The target is a DUF4411 family protein from Enterococcus.

Target sequence: MNNDVEKFLIDSNAFITPHRNYYQFSFAPTFWELLNQYCSSGKIMTLDMVMGELCREKEDEKKDDMQIWLESSFTGIPVSSKTQDVLTNYAIVMNHLQIDDKYLEDAAREWSDVKVADPWLIAVAKTYGYTIVSFEKRMSISSRNPTKRAKIPNICDDFGIKYCNLFDMMKVLKFRM

Starting binder sequence: MKREKKEKRIKRIEKNGKRIKEIFKKLIEEMELTGEERDKVKKVLEELKKQMKRQMRELIEEMR

This is the structural model for those sequences.
Amino acid sequence: MNNDVEKFLIDSNAFITPHRNYYQFSFAPTFWELLNQYCSSGKIMTLDMVMGELCREKEDEKKDDMQIWLESSFTGIPVSSKTQDVLTNYAIVMNHLQIDDKYLEDAAREWSDVKVADPWLIAVAKTYGYTIVSFEKRMSISSRNPTKRAKIPNICDDFGIKYCNLFDMMKVLKFRM
Amino acid sequence: MKREKKEKRIKRIEKNGKRIKEIFKKLIEEMELTGEERDKVKKVLEELKKQMKRQMRELIEEMR
């Protein structure tokens, strides 16, 4: 019997897109308070590589209010990308891209940069059963119509990994602002 | 499976194996890993090498 509660794995765009387009701190602080609560309680998972990217060292006057908030107020503990099971699944994802005829060499090359987070997000979600949060759109691809670019939804479909967008996650978790 | 098709598969497995080994070497070289993380990367790399050797051996035996 499987009693697992659905957990969501977010990338950098789950911070950047709402900050830029929807929920500025000056008028929508509740979004950020709820995001912090859910990340701290383990309902929304973050990846160490993503948090490192968002908190990249900058001069203080160049940090925006989101980076300041991440460094001063955010209490989520990121998932490690470098556990043995995650590393094994990362190798599986990368091998899949190289041998599956829906993906051209360009797609495998793009994701083979070790600092690109996308294959790590897939590997972590595959390892722990997380739902990936992404605004990316699935492409209509096949062996007869292959792609030069891997998209998270297409790879998720290949591995049976669930995905949704940010607003779907907020609905499931009942964000009340 | 035809011999030509099996030979193409062996070459593809060799190419894929080289690419994955290079990726894992880059993990060791380019990322700031703790000693524990570095050990895990090395362990997974060795397991991958063993799996690829077994796959290759099995395919070569099938070519007889």

Every structure described here, and every gain, loss or tie in binding, is computed rather than measured.

The first trial makes N16F/L27Q/E30Q/K43L. In this variant, predicted recognition of the target is far poorer than in the starting design, which remains the incumbent. No reliable placement of the binder emerges. Its Leu27 originally rests against target Val114 and Trp120, and a polar glutamine plausibly suits that hydrophobic surface poorly, although any of the substitutions could contribute.

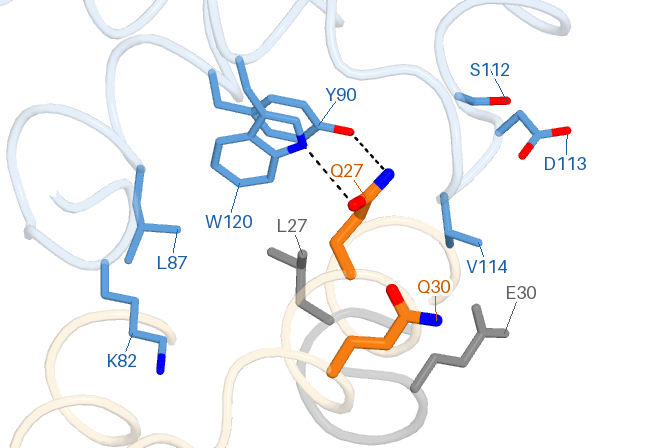
L27Q and E30Q near target Val114 and Trp120, with old side chains in gray, new ones in orange and target residues in blue. These views use one predicted model apiece and draw its polar contacts as dashes; the text counts only contacts that most of the models share.

The next trial, L33D, is predicted to make the binder far inferior to the incumbent. Leu33, in the loop between the binder's two helices, lies against target Lys82. Aspartate might seem a natural partner for lysine, yet the variant cannot be positioned with confidence. The leucine may be supplying nonpolar contact with the lysine's long stem, or shaping the loop.

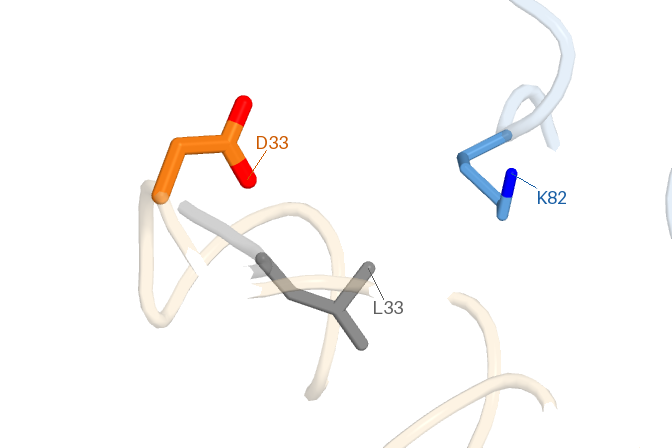
L33D beside target Lys82, with the variant laid onto the earlier design's pose.

With I20R/I23G/K26R present, the binder's hold is expected to loosen greatly, and its placement becomes uncertain. In the incumbent's first helix, Ile20 meets target Asn95, and Ile23 covers target Tyr90, Met94 and Ser112. Glycine removes that covering side chain and tends to destabilize helices, while Arg20 brings a charge into the interface. Either could be costly.

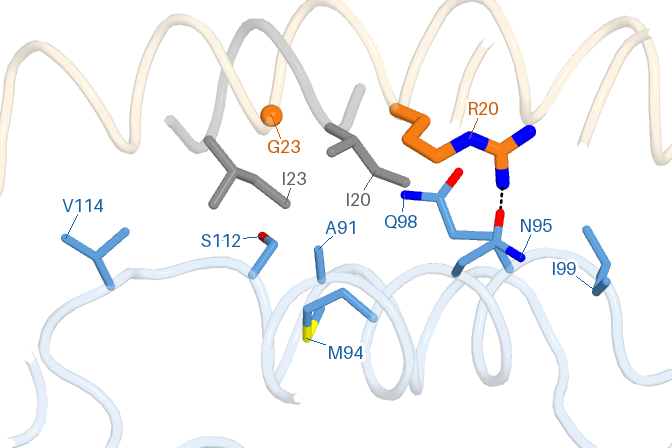
I20R and I23G facing target Met94, Asn95 and Ser112.

The trial of R12Q gives a binder computed to be tighter than the incumbent. Binder Arg12 has no lasting contact, whereas glutamine just grazes target Gln98 and Ile99. A shorter, neutral side chain may sit more easily at this edge, though so light a touch hardly explains the gain. R12Q is carried forward.

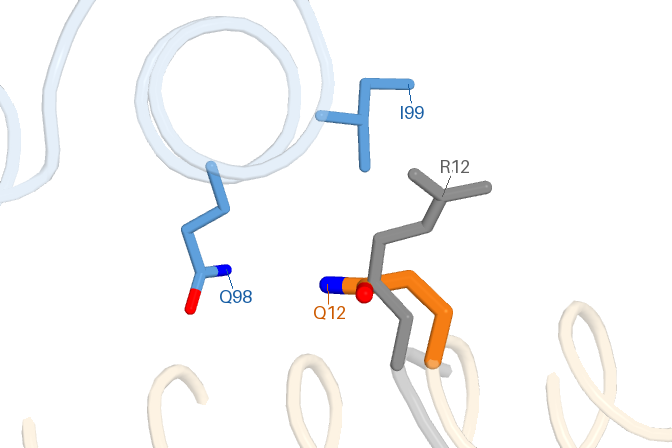
R12Q near target Gln98 and Ile99.

In the I23Y variant, modelled recognition is far poorer than in the incumbent, and no dependable complex is obtained. This single substitution isolates binder position 23. The site formed by target Tyr90, Met94 and Ser112 accommodates isoleucine but apparently cannot take a long, rigid ring tipped with a hydroxyl.

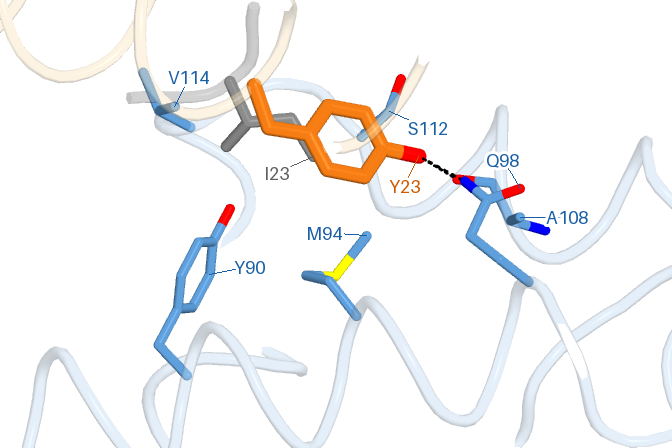
I23Y among target Tyr90, Met94 and Ser112.

The trial of I23L/L27I/M56K makes the binder superior to the incumbent in predicted binding. Binder Leu23 keeps the isoleucine's partners and adds target Val114, while Ile27 retains target Val114 and Trp120 and adds Tyr90. Binder Ile20 shifts from target Met94 to Ala91, and position 56 stays clear of the target. Moving the branch points of two aliphatic side chains may improve their fit, but no substitution can be credited alone. All three enter the incumbent.

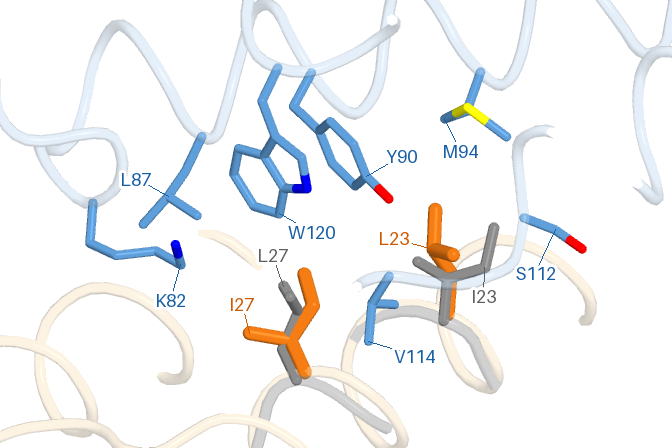
I23L and L27I against target Tyr90, Met94, Val114 and Trp120.

With N16F alone, the computed hold stays about the same. Binder Asn16 forms a hydrogen bond to target Asn95; phenylalanine gives this up and lies across both Asn95 and Ala91 of the target. The added nonpolar contact seems to offset the lost bond, and the incumbent keeps its asparagine.

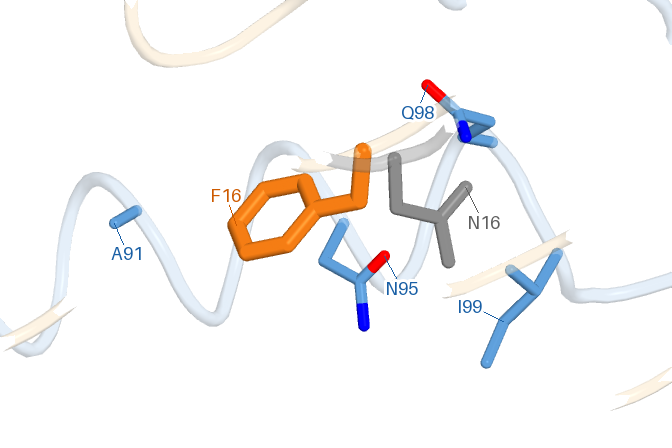
N16F beside target Ala91 and Asn95.

Next comes L23A/I27F/E47L, predicted to be looser than the incumbent. Binder Ala23 retains only target Tyr90. Binder Phe27 keeps target Trp120 but leaves Tyr90 and Val114 for Met49, Ser81, Lys82 and Leu87, and Leu47 loses a faint contact with target Gln84. The whole binder shifts, suggesting that a larger residue at 27 does not make up for a smaller one at 23.

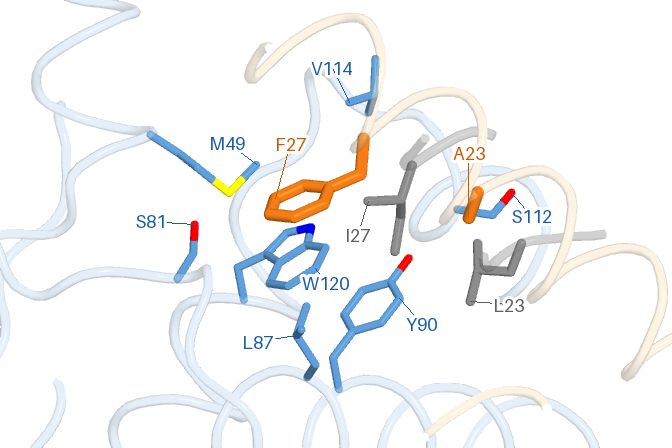
I27F and L23A with target Met49, Leu87, Tyr90 and Trp120.

In the K5E/N16F/M31L/E32G variant, predicted recognition roughly equals that of the incumbent, which is retained. Binder positions 5 and 32 have no persistent target contact before or after, and Phe16 repeats its exchange of a hydrogen bond for nonpolar contact. Binder Leu31 keeps target Val114 but gives up the methionine's reach to Met49 and Lys82, with no evident net cost in this combination.

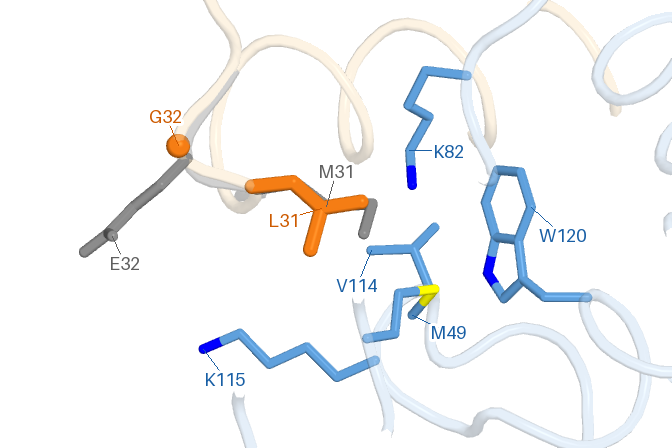
M31L and E32G, with target Met49, Lys82 and Val114.

The trial of L23I/I27V/E30Q/E37Y leaves the binder far inferior in modelled binding. Binder Ile23 loses target Met94 and Val114, the shorter Val27 loses target Tyr90, and Tyr37 only brushes target Lys82. Binder Gln30 removes a like-charge approach to target Asp113, but any benefit is outweighed. Thinner hydrophobic contact at the center and the loss of binder Glu37 are both plausible causes.

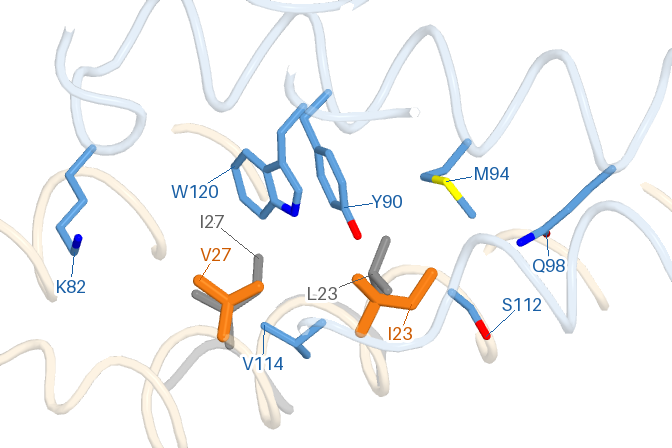
L23I and I27V near target Tyr90, Met94, Val114 and Trp120.

With L33A present, the hold is expected to loosen greatly. Binder Ala33 falls short of target Lys82, the binder moves, and its Asn16 loses the hydrogen bond to target Asn95. In this incumbent, the loop leucine appears to help seat the helices, so that trimming it affects distant contacts.

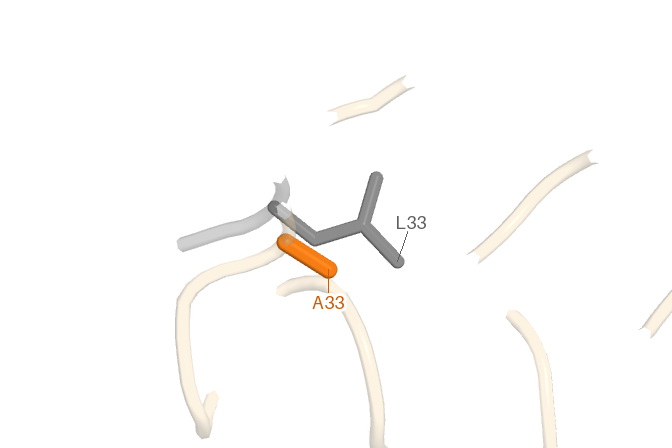
L33A, with the old binder laid onto the new pose and no target residue close enough to draw.

The N16D/F24M/I27V/E37Q trial gives a binder predicted to be looser than the incumbent. Binder Asp16 trades target Asn95 for a backbone hydrogen bond with Gln98, and Met24 moves from target Ala91 to Tyr90. Binder Val27 again misses target Tyr90, while Gln37 still touches target Lys82 but lacks a complementary charge. The individual costs cannot be separated, though valine again looks too short.

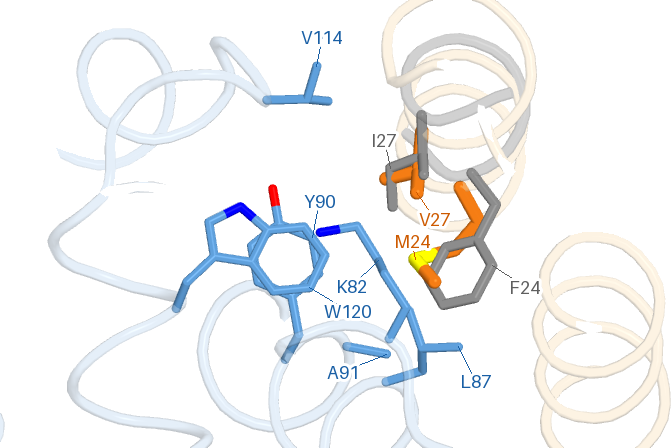
I27V and F24M near target Tyr90, Ala91, Val114 and Trp120.

In the Q12Y/L23H/M31F/K43Y variant, computed recognition is far poorer than in the incumbent. Binder His23 hydrogen-bonds to target Tyr90 and the backbone of Ser112, but loses Met94. Binder Phe31 adds target Lys115, Tyr43 stays on target Gln84, and Tyr12 finds no stable partner. The new contacts do not explain the decline; one possibility is that the hydrogen bonds fail to repay the cost of burying a polar ring.

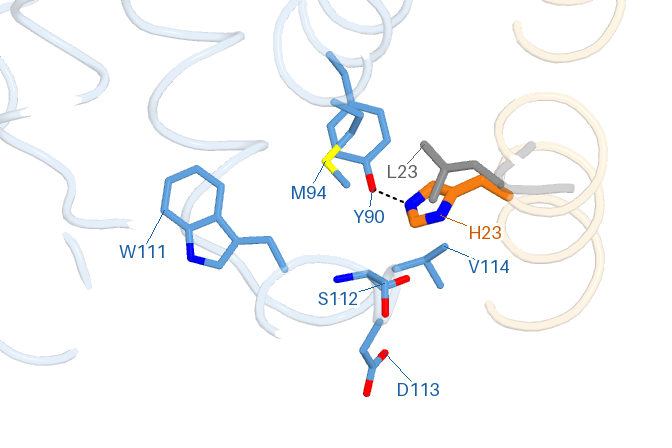
L23H among target Tyr90, Met94, Ser112 and Val114.

The K15N trial puts the binder on par with the incumbent in predicted binding. Neither lysine nor asparagine at this position of the binder's first helix engages the target consistently, which fits the neutral result. Lys15 stays.

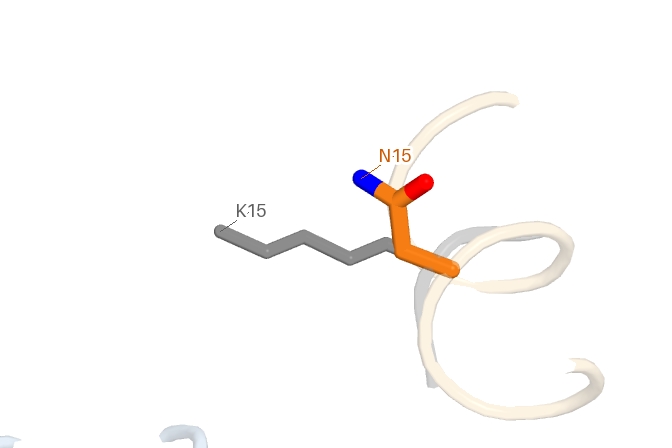
K15N, with no target residue close enough to draw.

With R19E/E37Y/E47K present, the modelled hold loosens greatly, and no trustworthy arrangement is found. In the incumbent, Arg19 forms a salt bridge with target Glu105 and a hydrogen bond to target Gln98. Glutamate there would turn attraction into repulsion, a likely liability. The simultaneous changes near target Lys82 and Gln84 may share the blame.

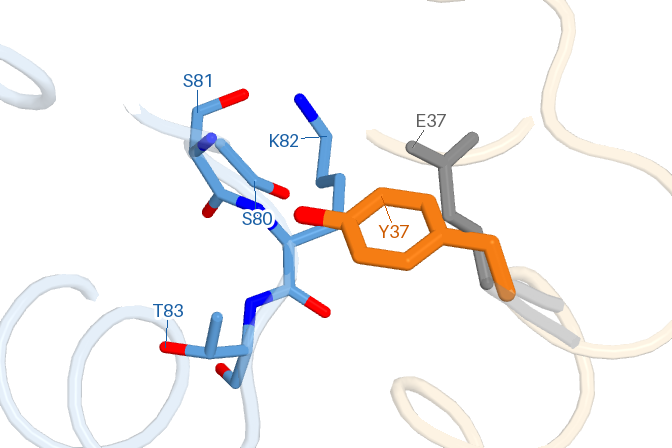
E37Y near target Lys82 and Thr83, with the variant laid onto the earlier design's pose.

Next is E37K, predicted to be far looser than the incumbent. Glu37, on the binder's second helix, lies against target Lys82 but also near target Asp48, so reversing its charge could look attractive. Instead, Lys37 makes no sustained contact, and binder Leu33 also loses Lys82. The target's lysine seems to matter more here than its aspartate, and probably repels the new positive charge.

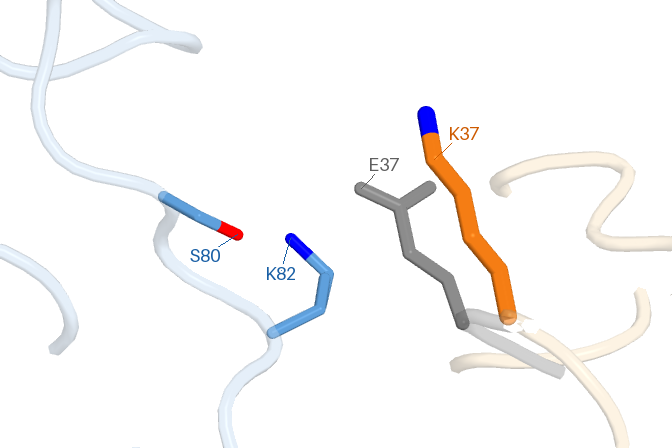
E37K near target Ser80 and Lys82.

In the N16F/M31L/L33A/K40I variant, predicted recognition is improved over the incumbent. Binder Phe16 now spans target Ala91, Met94, Asn95 and Gln98. Binder Leu31 leaves target Met49 but adds Lys115 and Trp120, and Ala33 this time reaches target Lys82. Where binder Lys40 merely skimmed the surface, isoleucine settles on target Thr83 and Gln84. Binder Lys15 also gains a salt bridge to target Glu105, although Leu23 loses target Tyr90 and Phe24 moves from target Ala91 to Leu87.

All four substitutions are carried forward. Earlier, N16F was neutral, M31L belonged to a neutral set, and L33A alone was very unfavorable. Ile40 may provide an anchor that makes the loop leucine dispensable, but it is never tested alone, so the gain belongs to the combination.

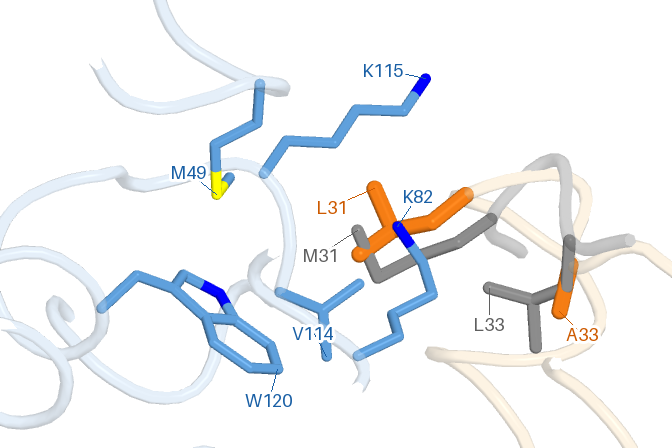
M31L and L33A with target Lys82, Val114, Lys115 and Trp120.

The trial of Q12F/F16Y/L23S/L31Y is predicted to make the binder far inferior to the incumbent, and its position on the target is unresolved. Serine withdraws the hydrophobic bulk that binder Leu23 presents to target Met94 and Val114, in keeping with earlier losses at this position. The larger side chains at binder positions 12, 16 and 31 may also crowd their sites.

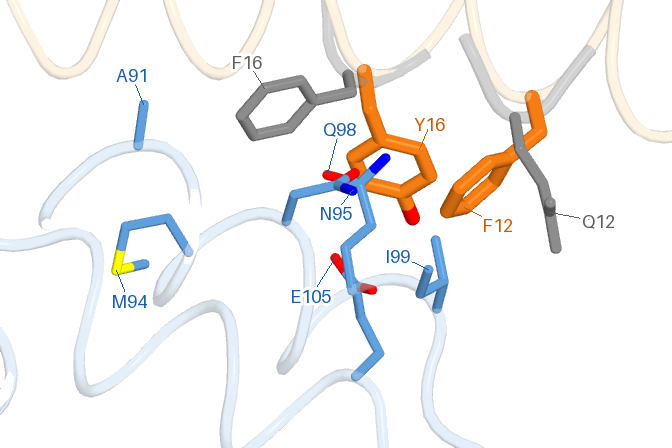
F16Y and Q12F near target Met94, Asn95, Gln98 and Ile99, with the variant laid onto the earlier design's pose.

The best design overall carries R12Q/N16F/I23L/L27I/M31L/L33A/K40I/M56K. It is predicted to bind far better than the starting design, with a confidently modelled interface.

Final binder sequence: MKREKKEKRIKQIEKFGKRIKELFKKIIEELEATGEERDIVKKVLEELKKQMKRQKRELIEEMR

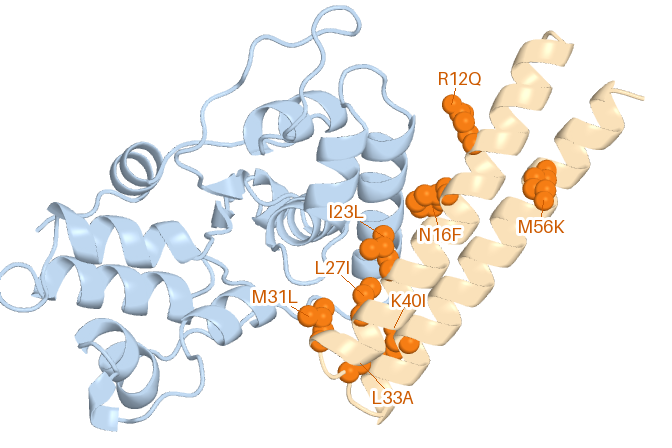
The whole final complex, with the target pale blue, the binder pale orange and side chains that differ from the start as orange spheres.

For this target, the predictions favor medium-sized aliphatic side chains along the binder's first helix: Leu23 against target Met94, Ser112 and Val114, and Ile27 and Leu31 against target Val114 and Trp120. Binder Ile20, Phe24, Val41, Val44 and Leu48 extend the hydrophobic face over target Leu87 and Ala91. In the best combination, binder Phe16 covers target Met94 and Asn95, and Ile40 meets target Thr83 and Gln84. At the edges, the models favor glutamine at binder position 12, a positive residue at 19 facing target Glu105, and glutamate at 37 beside target Lys82.

They disfavor tyrosine at binder position 23 and lysine at 37, each tested alone. On evidence from combined substitutions only, it is also prudent to avoid small or polar residues at 23, glutamine, valine or phenylalanine at 27, and an acid at 19. Binder position 33 depends on its surroundings: replacing leucine alone with aspartate or alanine is strongly disfavored, and alanine is favored only in the company of Phe16, Leu31 and Ile40.